The target is formamidopyrimidine-DNA glycosylase from Pseudomonadota.

Target sequence: MPELPEIEIIKKSLVKMLINTKIIKIKINNRNLRYKIPPQFSKNLIGQKILKISRRSKYLIFHFKKKILLAHMGMSGKLVFTKLNEKKIYKTSFYYNLNLLKKHNHIYFKFNNGLKLIYNDVRRFGFFKLYNNEKLNKINFLKKLGPEPFSKSFNLIYFTNFTKNRETKIKNLLMDQSFVSGIGNIYSNEALFMSKIAPLRKSRSLNSVEIKRLILNIKKILKFSILKGGSSIKDFKNTAGKKGVFQEFFNVYGRNNKKCSRISCNGKIYKIKISGRSSYYCDSCQT

Starting binder: MFDEDDAEQLKYLIDRAVDDNNEKARRILISMFKKDKDKLRERLSEIYNEDVVENIMEFLEDLL

Predicted starting complex, target first:
């Protein structure tokens, strides 16, 4: 599932390529996504100019004159570009599994600058929803989100007040979008490793020193991922996503049975399941 | 307790569990899955198309 860094890079790619462009055609191969694409979808969007593209948590928001288009990639959603009359695809983000079968291309957007944007989704659990601009602050998907991890609102006081009476395991809390938005399985594992905090710790058991460290490391790993993911896309112009380049920077994620990467640590990385998610940690460094 | 027959409430639970990793929503859905998996599939089929229903059922199975 895409997390904040992947969505931020999608947003940056879309801003670079599509701002002030006009949608001239939409082809819908499959309307049956998590939310069915309505019959009027194309009518409402064809001829419209993209004025702004923003991100909130894992959501993309396309701003038009009177409308907004809310997009969520779900579990396996990808956005890619093609030029008209070309078969070569250009990725919009670092995708961990870039297997793009045409049968999973559900929506094609054609723009007046000669680009096509393609929504590919193996599981079809992403969605696109159209709203009038005045409804933006009333969208339930957005209203229930916790603070952005980079905001001043995500601080020691907020974290402490949210956690002081909670039995919820810290790994699960970090992934809960009502607590802090945009963090999923990858970056929760990495942030907890960097902070030397065990994923099974009860949230109420974290002290102020541990909380300060965790907040800083959350911001650090997310910023690092945006910078490195952006660089890998820039260097990767015509190649179907070269796997593994960004993943080589993970300390724990996907590294079960490997030696801990921390210098002077002789521990190894364990894989456990926490609430249906694979969690990776060093049992020597994380307490 | 969440009402299983309320289609809008079931959609809400699915969205919170999948998108937000909401612990309460996940526990409720896992409980429904364990109690009567076939009934849950039937309820989801009233809301979602078949392929989406099977992806939701696979997601819930992976949470076990």
């Amino acid at each position: 599932m895409p997390e904040l860094p992947e969505i931020e890079i999608i947003k940056k790619s879309l801003v670079k390529m599509l701002i002030n462009t006009k949608i001239i055609k939409i082809k819908i191969n499959n309307r049956n996504l998590r939310y069915k694409i309505p019959p009027q979808f194309s009518k409402n969007l064809i001829g419209q100019k993209i004025l702004k593209i923003s991100r909130r948590s894992k959501y993309l928001i396309f701003h038009f004159k009177k409308k907004i288009l809310l997009a969520h990639m779900g579990m396996s959603g990808k956005l890619v570009f093609t030029k008209l009359n070309e078969k070569k695809i250009y990725k919009t983000s670092f995708y961990y599994n870039l297997n793009l079968l045409k049968k999973h291309n559900h929506i094609y957007f054609k723009f007046n600058n000669g680009l096509k944007l393609i929504y590919n989704d193996v599981r079809r659990f992403g969605f696109f929803k159209l709203y009038n601009n005045e409804k933006l602050n009333k969208i339930n998907f957005l209203k229930k989100l916790g603070p952005e991890p980079f905001s001043k609102s995500f601080n020691l006081i907020y974290f402490t007040n949210f956690t002081k009476n909670r039995e919820t395991k810290i790994k699960n809390l970090l992934m809960d979008q009502s607590f802090v938005s945009g963090i999923g399985n990858i970056y929760s594992n990495e942030a907890l490793f960097m902070s030397k905090i065990a994923p099974l710790r009860k949230s109420r058991s974290l002290n102020s020193v541990e909380i300060k460290r965790l907040i800083l490391n959350i911001k650090k790993i997310l910023k690092f991922s945006i910078l490195k993911g952006g660089s890998s896309i820039k260097d990767f112009k015509n190649t179907a996503g070269k796997k593994g380049v960004f993943q080589e920077f993970f300390n724990v994620y996907g590294r079960n049975n490997k030696k801990c990467s921390r210098i002077s640590c002789n521990g190894k990385i364990y894989k456990i399941k926490i609430s249906g998610r694979s969690s990776y940690y060093c049992d020597s460094c994380q307490t | 307790m969440f009402d299983e027959d309320d289609a809008e409430q079931l959609k809400y639970l699915i969205d919170r569990a999948v998108d937000d990793n909401n612990e309460k929503a996940r526990r409720i859905l896992i409980s429904m899955f364990k109690k009567d998996k076939d009934k849950l599939r039937e309820r989801l089929s009233e809301i979602y198309n078949e392929d989406v229903v099977e992806n939701i059922m696979e997601f819930l199975e992976d949470l076990l």

All structures and shifts in binding described here come from computation, not from experiment.

## Design 1

Q: The starting binder is the first reference for comparison. Its D19 forms a salt bridge with target R34 and rests against H72, while its E23 hydrogen-bonds to target T168. What does D19E/E23R do?

A: It is predicted to impair binding severely, and no reliable pose emerges. The longer glutamate may crowd its site, or the arginine may suit this basic surface poorly.

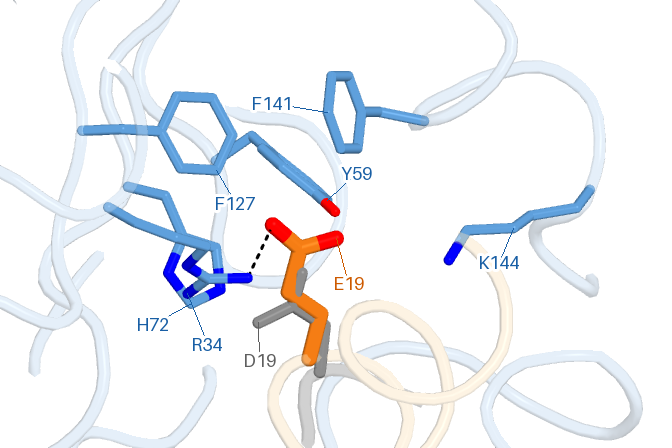
D19E near target R34, Y59 and H72, with the old side chain gray, the new one orange and target residues blue. In every panel, a dashed line is a polar contact in that particular model; the text follows the consensus of the predictions, so the two can differ.

## Design 2

Q: Binder D19 pairs with target R34, and F59, in the binder's last helix, lies against target M75. How does D19N/F59Y fare?

A: Computed binding holds about steady, so the reference stays. N19 hydrogen-bonds to R34, and Y59 reaches target F125 as well as M75. The salt bridge may be dispensable, or the tyrosine may offset its loss.

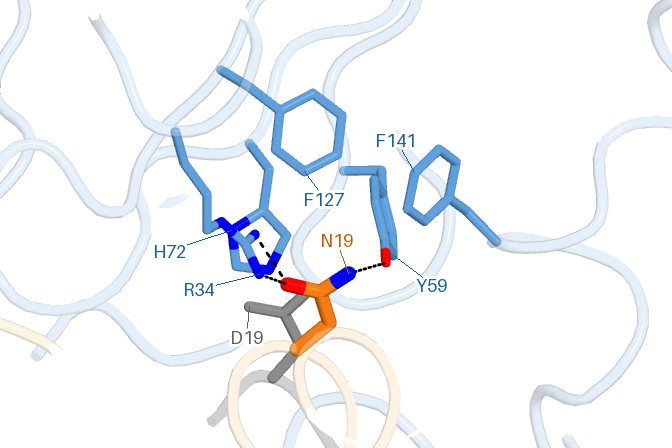
D19N beside target R34, Y59 and H72.

## Design 3

Q: Binder V52 and I56, a helical turn apart, both touch target F125. What follows from V52E/I56W?

A: The modelled interface deteriorates sharply, leaving no trustworthy pose. A charge and a bulky ring together probably disrupt the nonpolar fit around F125.

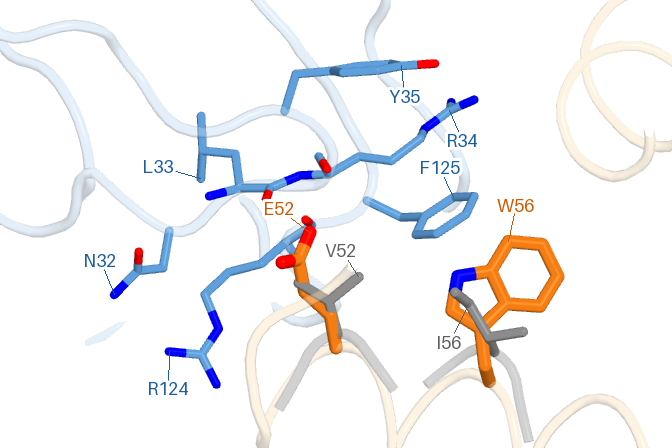
V52E/I56W overlaid on the reference pose, near target R34, R124 and F125.

## Design 4

Q: V18, in the binder's first helix, touches target F125. N55, in the last, lies against target R123 and hydrogen-bonds to its backbone. What about V18L/N55Q?

A: Computed binding goes up greatly, and this becomes the reference. L18 reaches both R34 and F125, while Q55 hydrogen-bonds to R123 and also touches F125. The longer side chains plausibly enclose that ring more fully, though neither can be credited alone.

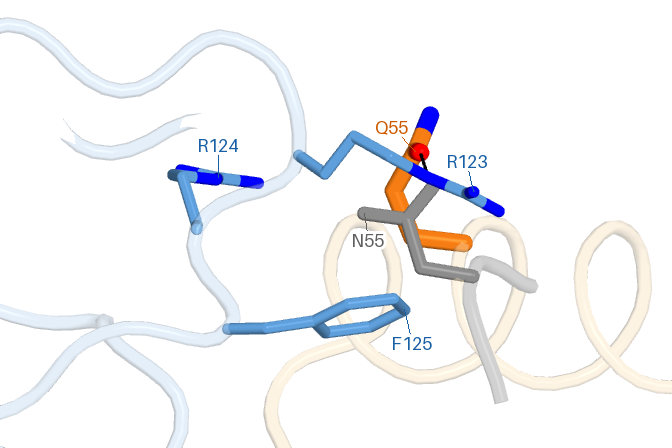
N55Q with target R123, R124 and F125.

## Design 5

Q: Binder Q55 hydrogen-bonds to target R123 and, like I56, touches F125. What is the effect of Q55E/I56M?

A: The modelled interaction gets weaker. E55 makes a salt bridge with R123 and M56 still meets F125, but the binder's terminal L64 loses a backbone hydrogen bond to target K273. The new ion pair may not repay the cost of placing a charge beside an aromatic ring.

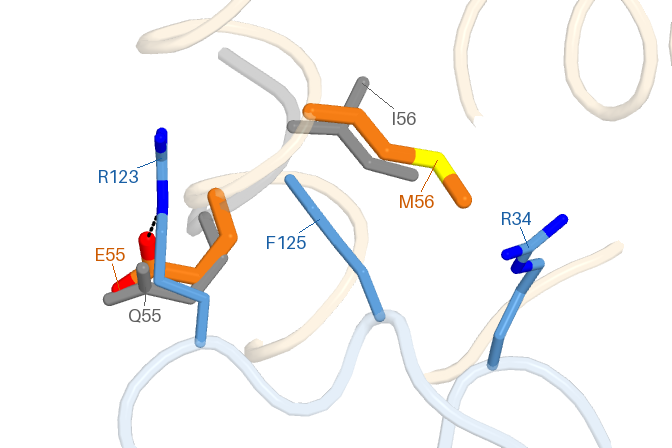
Q55E/I56M near target R123 and F125.

## Design 6

Q: Binder Q55 spans target R123 and F125, and binder F59 now covers M75 and F125. Where does Q55E/F59S lead?

A: This pair is predicted to impair binding. E55 again pairs with R123, while S59 only grazes M75. Removing the ring likely exposes a hydrophobic patch, though the glutamate may share the blame.

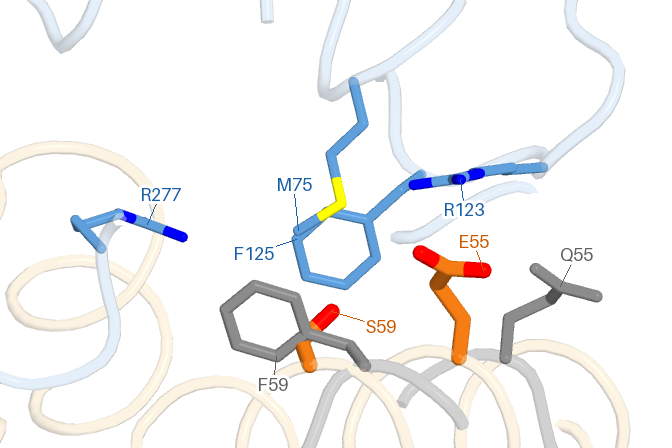
Q55E/F59S among target M75, R123 and F125.

## Design 7

Q: In the reference, E23 of the binder's second helix hydrogen-bonds to target N172 and S275, and Q55 to R123. How does E23Y/Q55E compare?

A: Computed binding goes down. Y23 trades those partners for target T168, and E55 forms its salt bridge. Every design with Q55E has lost ground, which casts suspicion on that change, although it never appears alone.

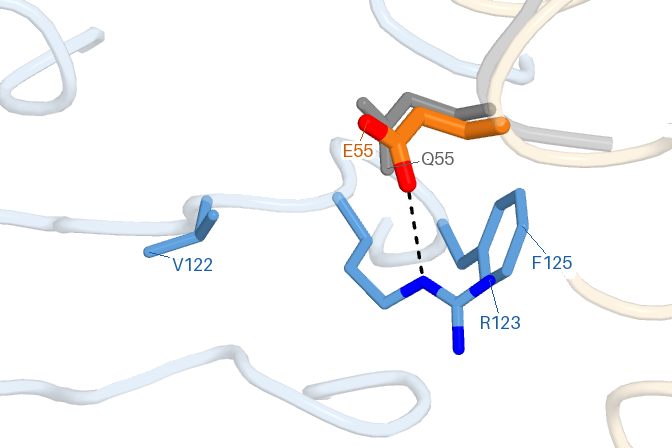
Q55E beside target V122, R123 and F125.

## Design 8

Q: Binder D15 and D19 both form salt bridges with target R34; D15 also hydrogen-bonds to Y35, and D19 touches H72. What happens with D15T/D19I?

A: The modelled interaction gets much weaker. T15 hydrogen-bonds to R34 and Y35, and I19 lies against R34, H72 and F125, but the binder shifts and its L18 leaves R34 and F125. Removing both acids probably undermines the anchoring at R34.

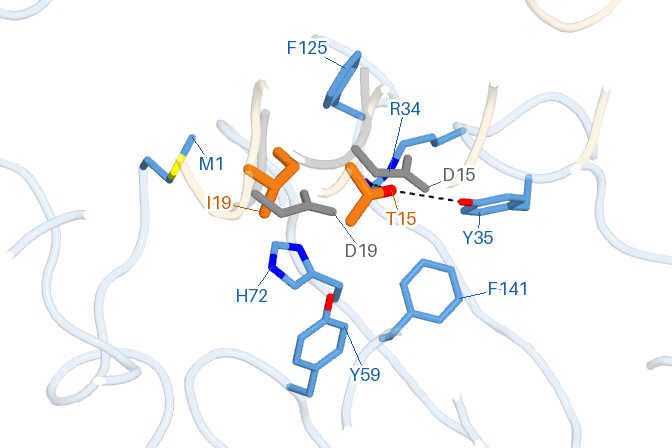
D15T/D19I around target R34, Y35, H72 and F125.

## Design 9

Q: Binder V52 now sits against target L33 and R124, and Q55 against R123 and F125. What comes of V52Y/Q55G?

A: The modelled interface deteriorates. Y52 reaches R34 and F125, G55 hardly meets the target, and the binder moves, pulling its L18 off both R34 and F125. Tyrosine may displace the leucine, while glycine gives up side-chain contacts and could loosen the helix.

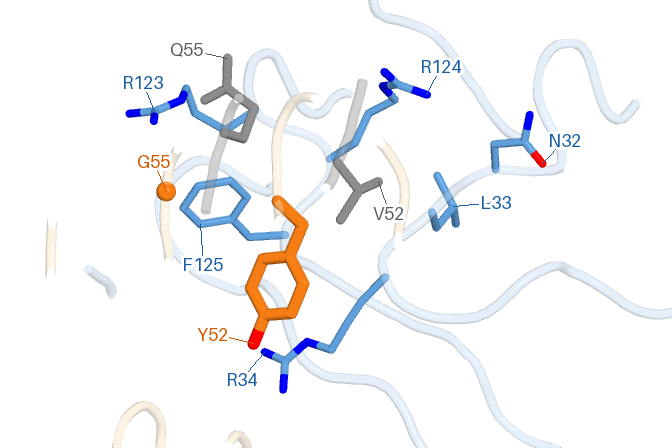
V52Y/Q55G near target L33, R34, R123, R124 and F125.

## Design 10

Q: Binder L18 nestles against target R34 and F125, and binder D51 forms a salt bridge with R124. What does L18E/D51L bring?

A: Computed binding goes down steeply, and the binder finds no dependable placement. The likely trouble is a double mismatch: a charge enters a nonpolar contact while R124 loses its acidic partner.

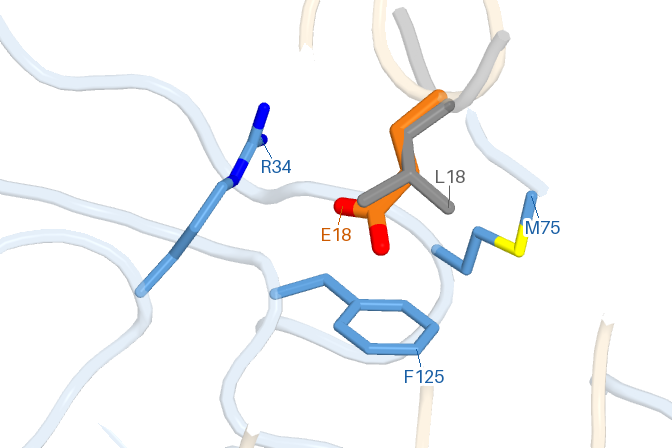
L18E overlaid on the reference pose, with target R34, M75 and F125.

## Design 11

Q: Binder L18 and Q55 both touch target F125, with L18 also meeting R34 and Q55 bonding to R123. How about L18V/Q55H?

A: The modelled interaction is essentially unchanged, and the reference is kept. In a shifted pose, V18 touches only F125, while H55 contacts target M75 and F125 and hydrogen-bonds to R123. The histidine ring may make up for the smaller valine.

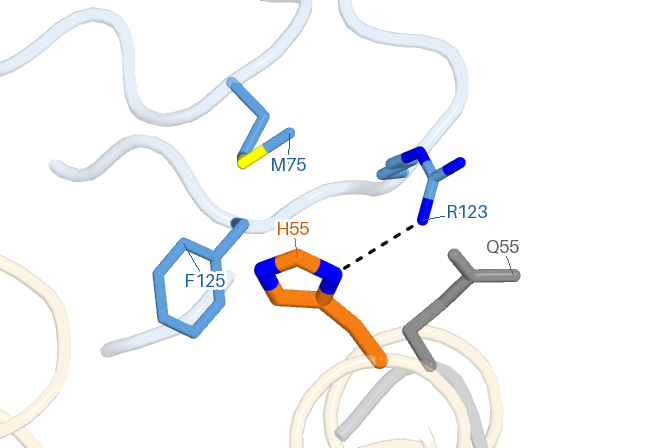
Q55H with target M75, R123 and F125.

## Design 12

Q: N21, in a binder loop, touches target M175 and hydrogen-bonds to R277. Binder R26, in the second helix, sits near that same positive R277. What results from N21E/R26Y?

A: The changes are predicted to improve binding, and both pass into a new reference. E21 forms a salt bridge with R277 and touches target M1 and M175, while Y26 lies against G276 and R277. Exchanging repulsion for attraction and packing is the probable explanation.

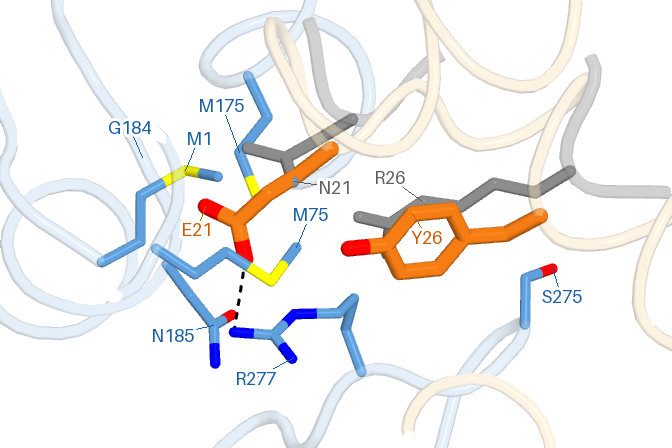
N21E/R26Y near target M1, M175 and R277.

## Design 13

Q: Binder R16 lies against the like-charged target K144, and Y26 against G276 and R277. What does R16L/Y26E do?

A: The modelled interaction gets weaker. L16 scarcely reaches K144, E26 pairs with R277, and binder E58 and D62 lose their salt bridges to target R123. The charges look better matched at the changed sites, so lost packing may matter more.

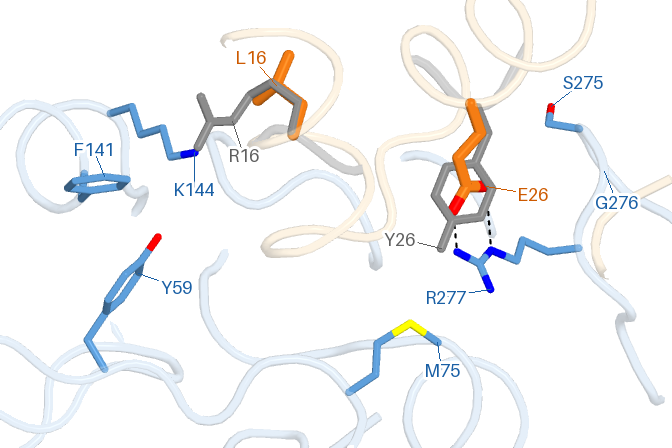
R16L/Y26E with target K144, G276 and R277.

## Design 14

Q: Binder D19 still pairs with target R34 and touches H72, and Q55 hydrogen-bonds to R123. How does D19N/Q55N turn out?

A: The modelled interface improves, making this the reference. N19 hydrogen-bonds to target R34 and Y59 and makes a backbone hydrogen bond with H72. N55, the original residue restored, bonds to the R123 backbone and touches F125, while binder E21 gains a salt bridge with target K58. The richer network at position 19 may be responsible, but D19N made no clear difference alongside F59Y, so the credit is uncertain.

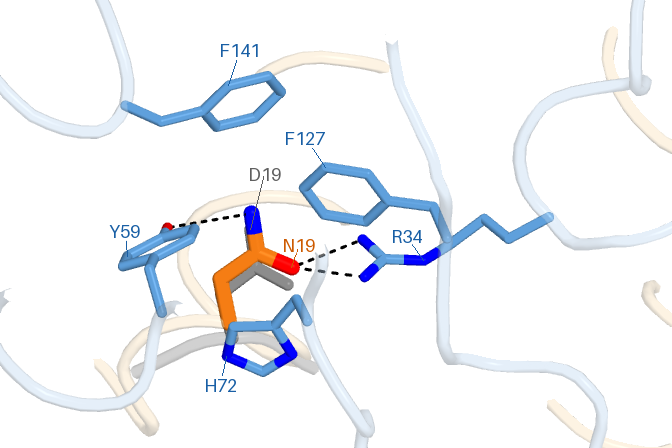
D19N among target R34, Y59 and H72.

## What the target wants

Design 14 is the best overall. It carries V18L/D19N/N21E/R26Y and is predicted, with a confidently modelled interface, to bind far better than the starting binder.

Final binder: MFDEDDAEQLKYLIDRALNDENEKAYRILISMFKKDKDKLRERLSEIYNEDVVENIMEFLEDLL

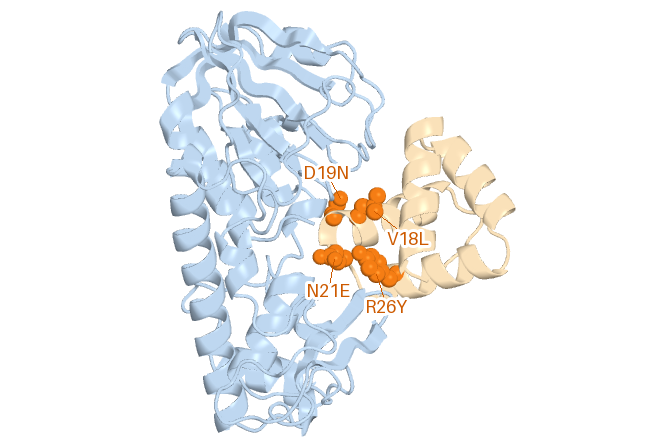
The final complex, with the target pale blue, the binder pale orange and side chains that differ from the start as orange spheres.

Since the changes come in pairs, preferences at single positions are inferences. The predictions favor a nonpolar surface around target F125 and M75: leucine or valine at binder position 18, isoleucine at 56 and an aromatic ring at 59, with a compact valine nearby at 52. Position 55 suits an uncharged hydrogen-bonding partner for target R123, whether asparagine, glutamine or histidine.

Around that core, the models favor acids at binder positions 15, 21 and 51, facing target R34, R277 and R124. They also favor a short polar residue at 19, with asparagine in the best design, glutamate at 23 near target S275, and tyrosine at 26 against R277.

The predictions argue against charges at binder positions 18, 52 and 55, large rings at 52 and 56, tiny residues at 55 and 59, and removing both acids beside target R34. Even on this basic target, a new salt bridge does not guarantee stronger computed binding.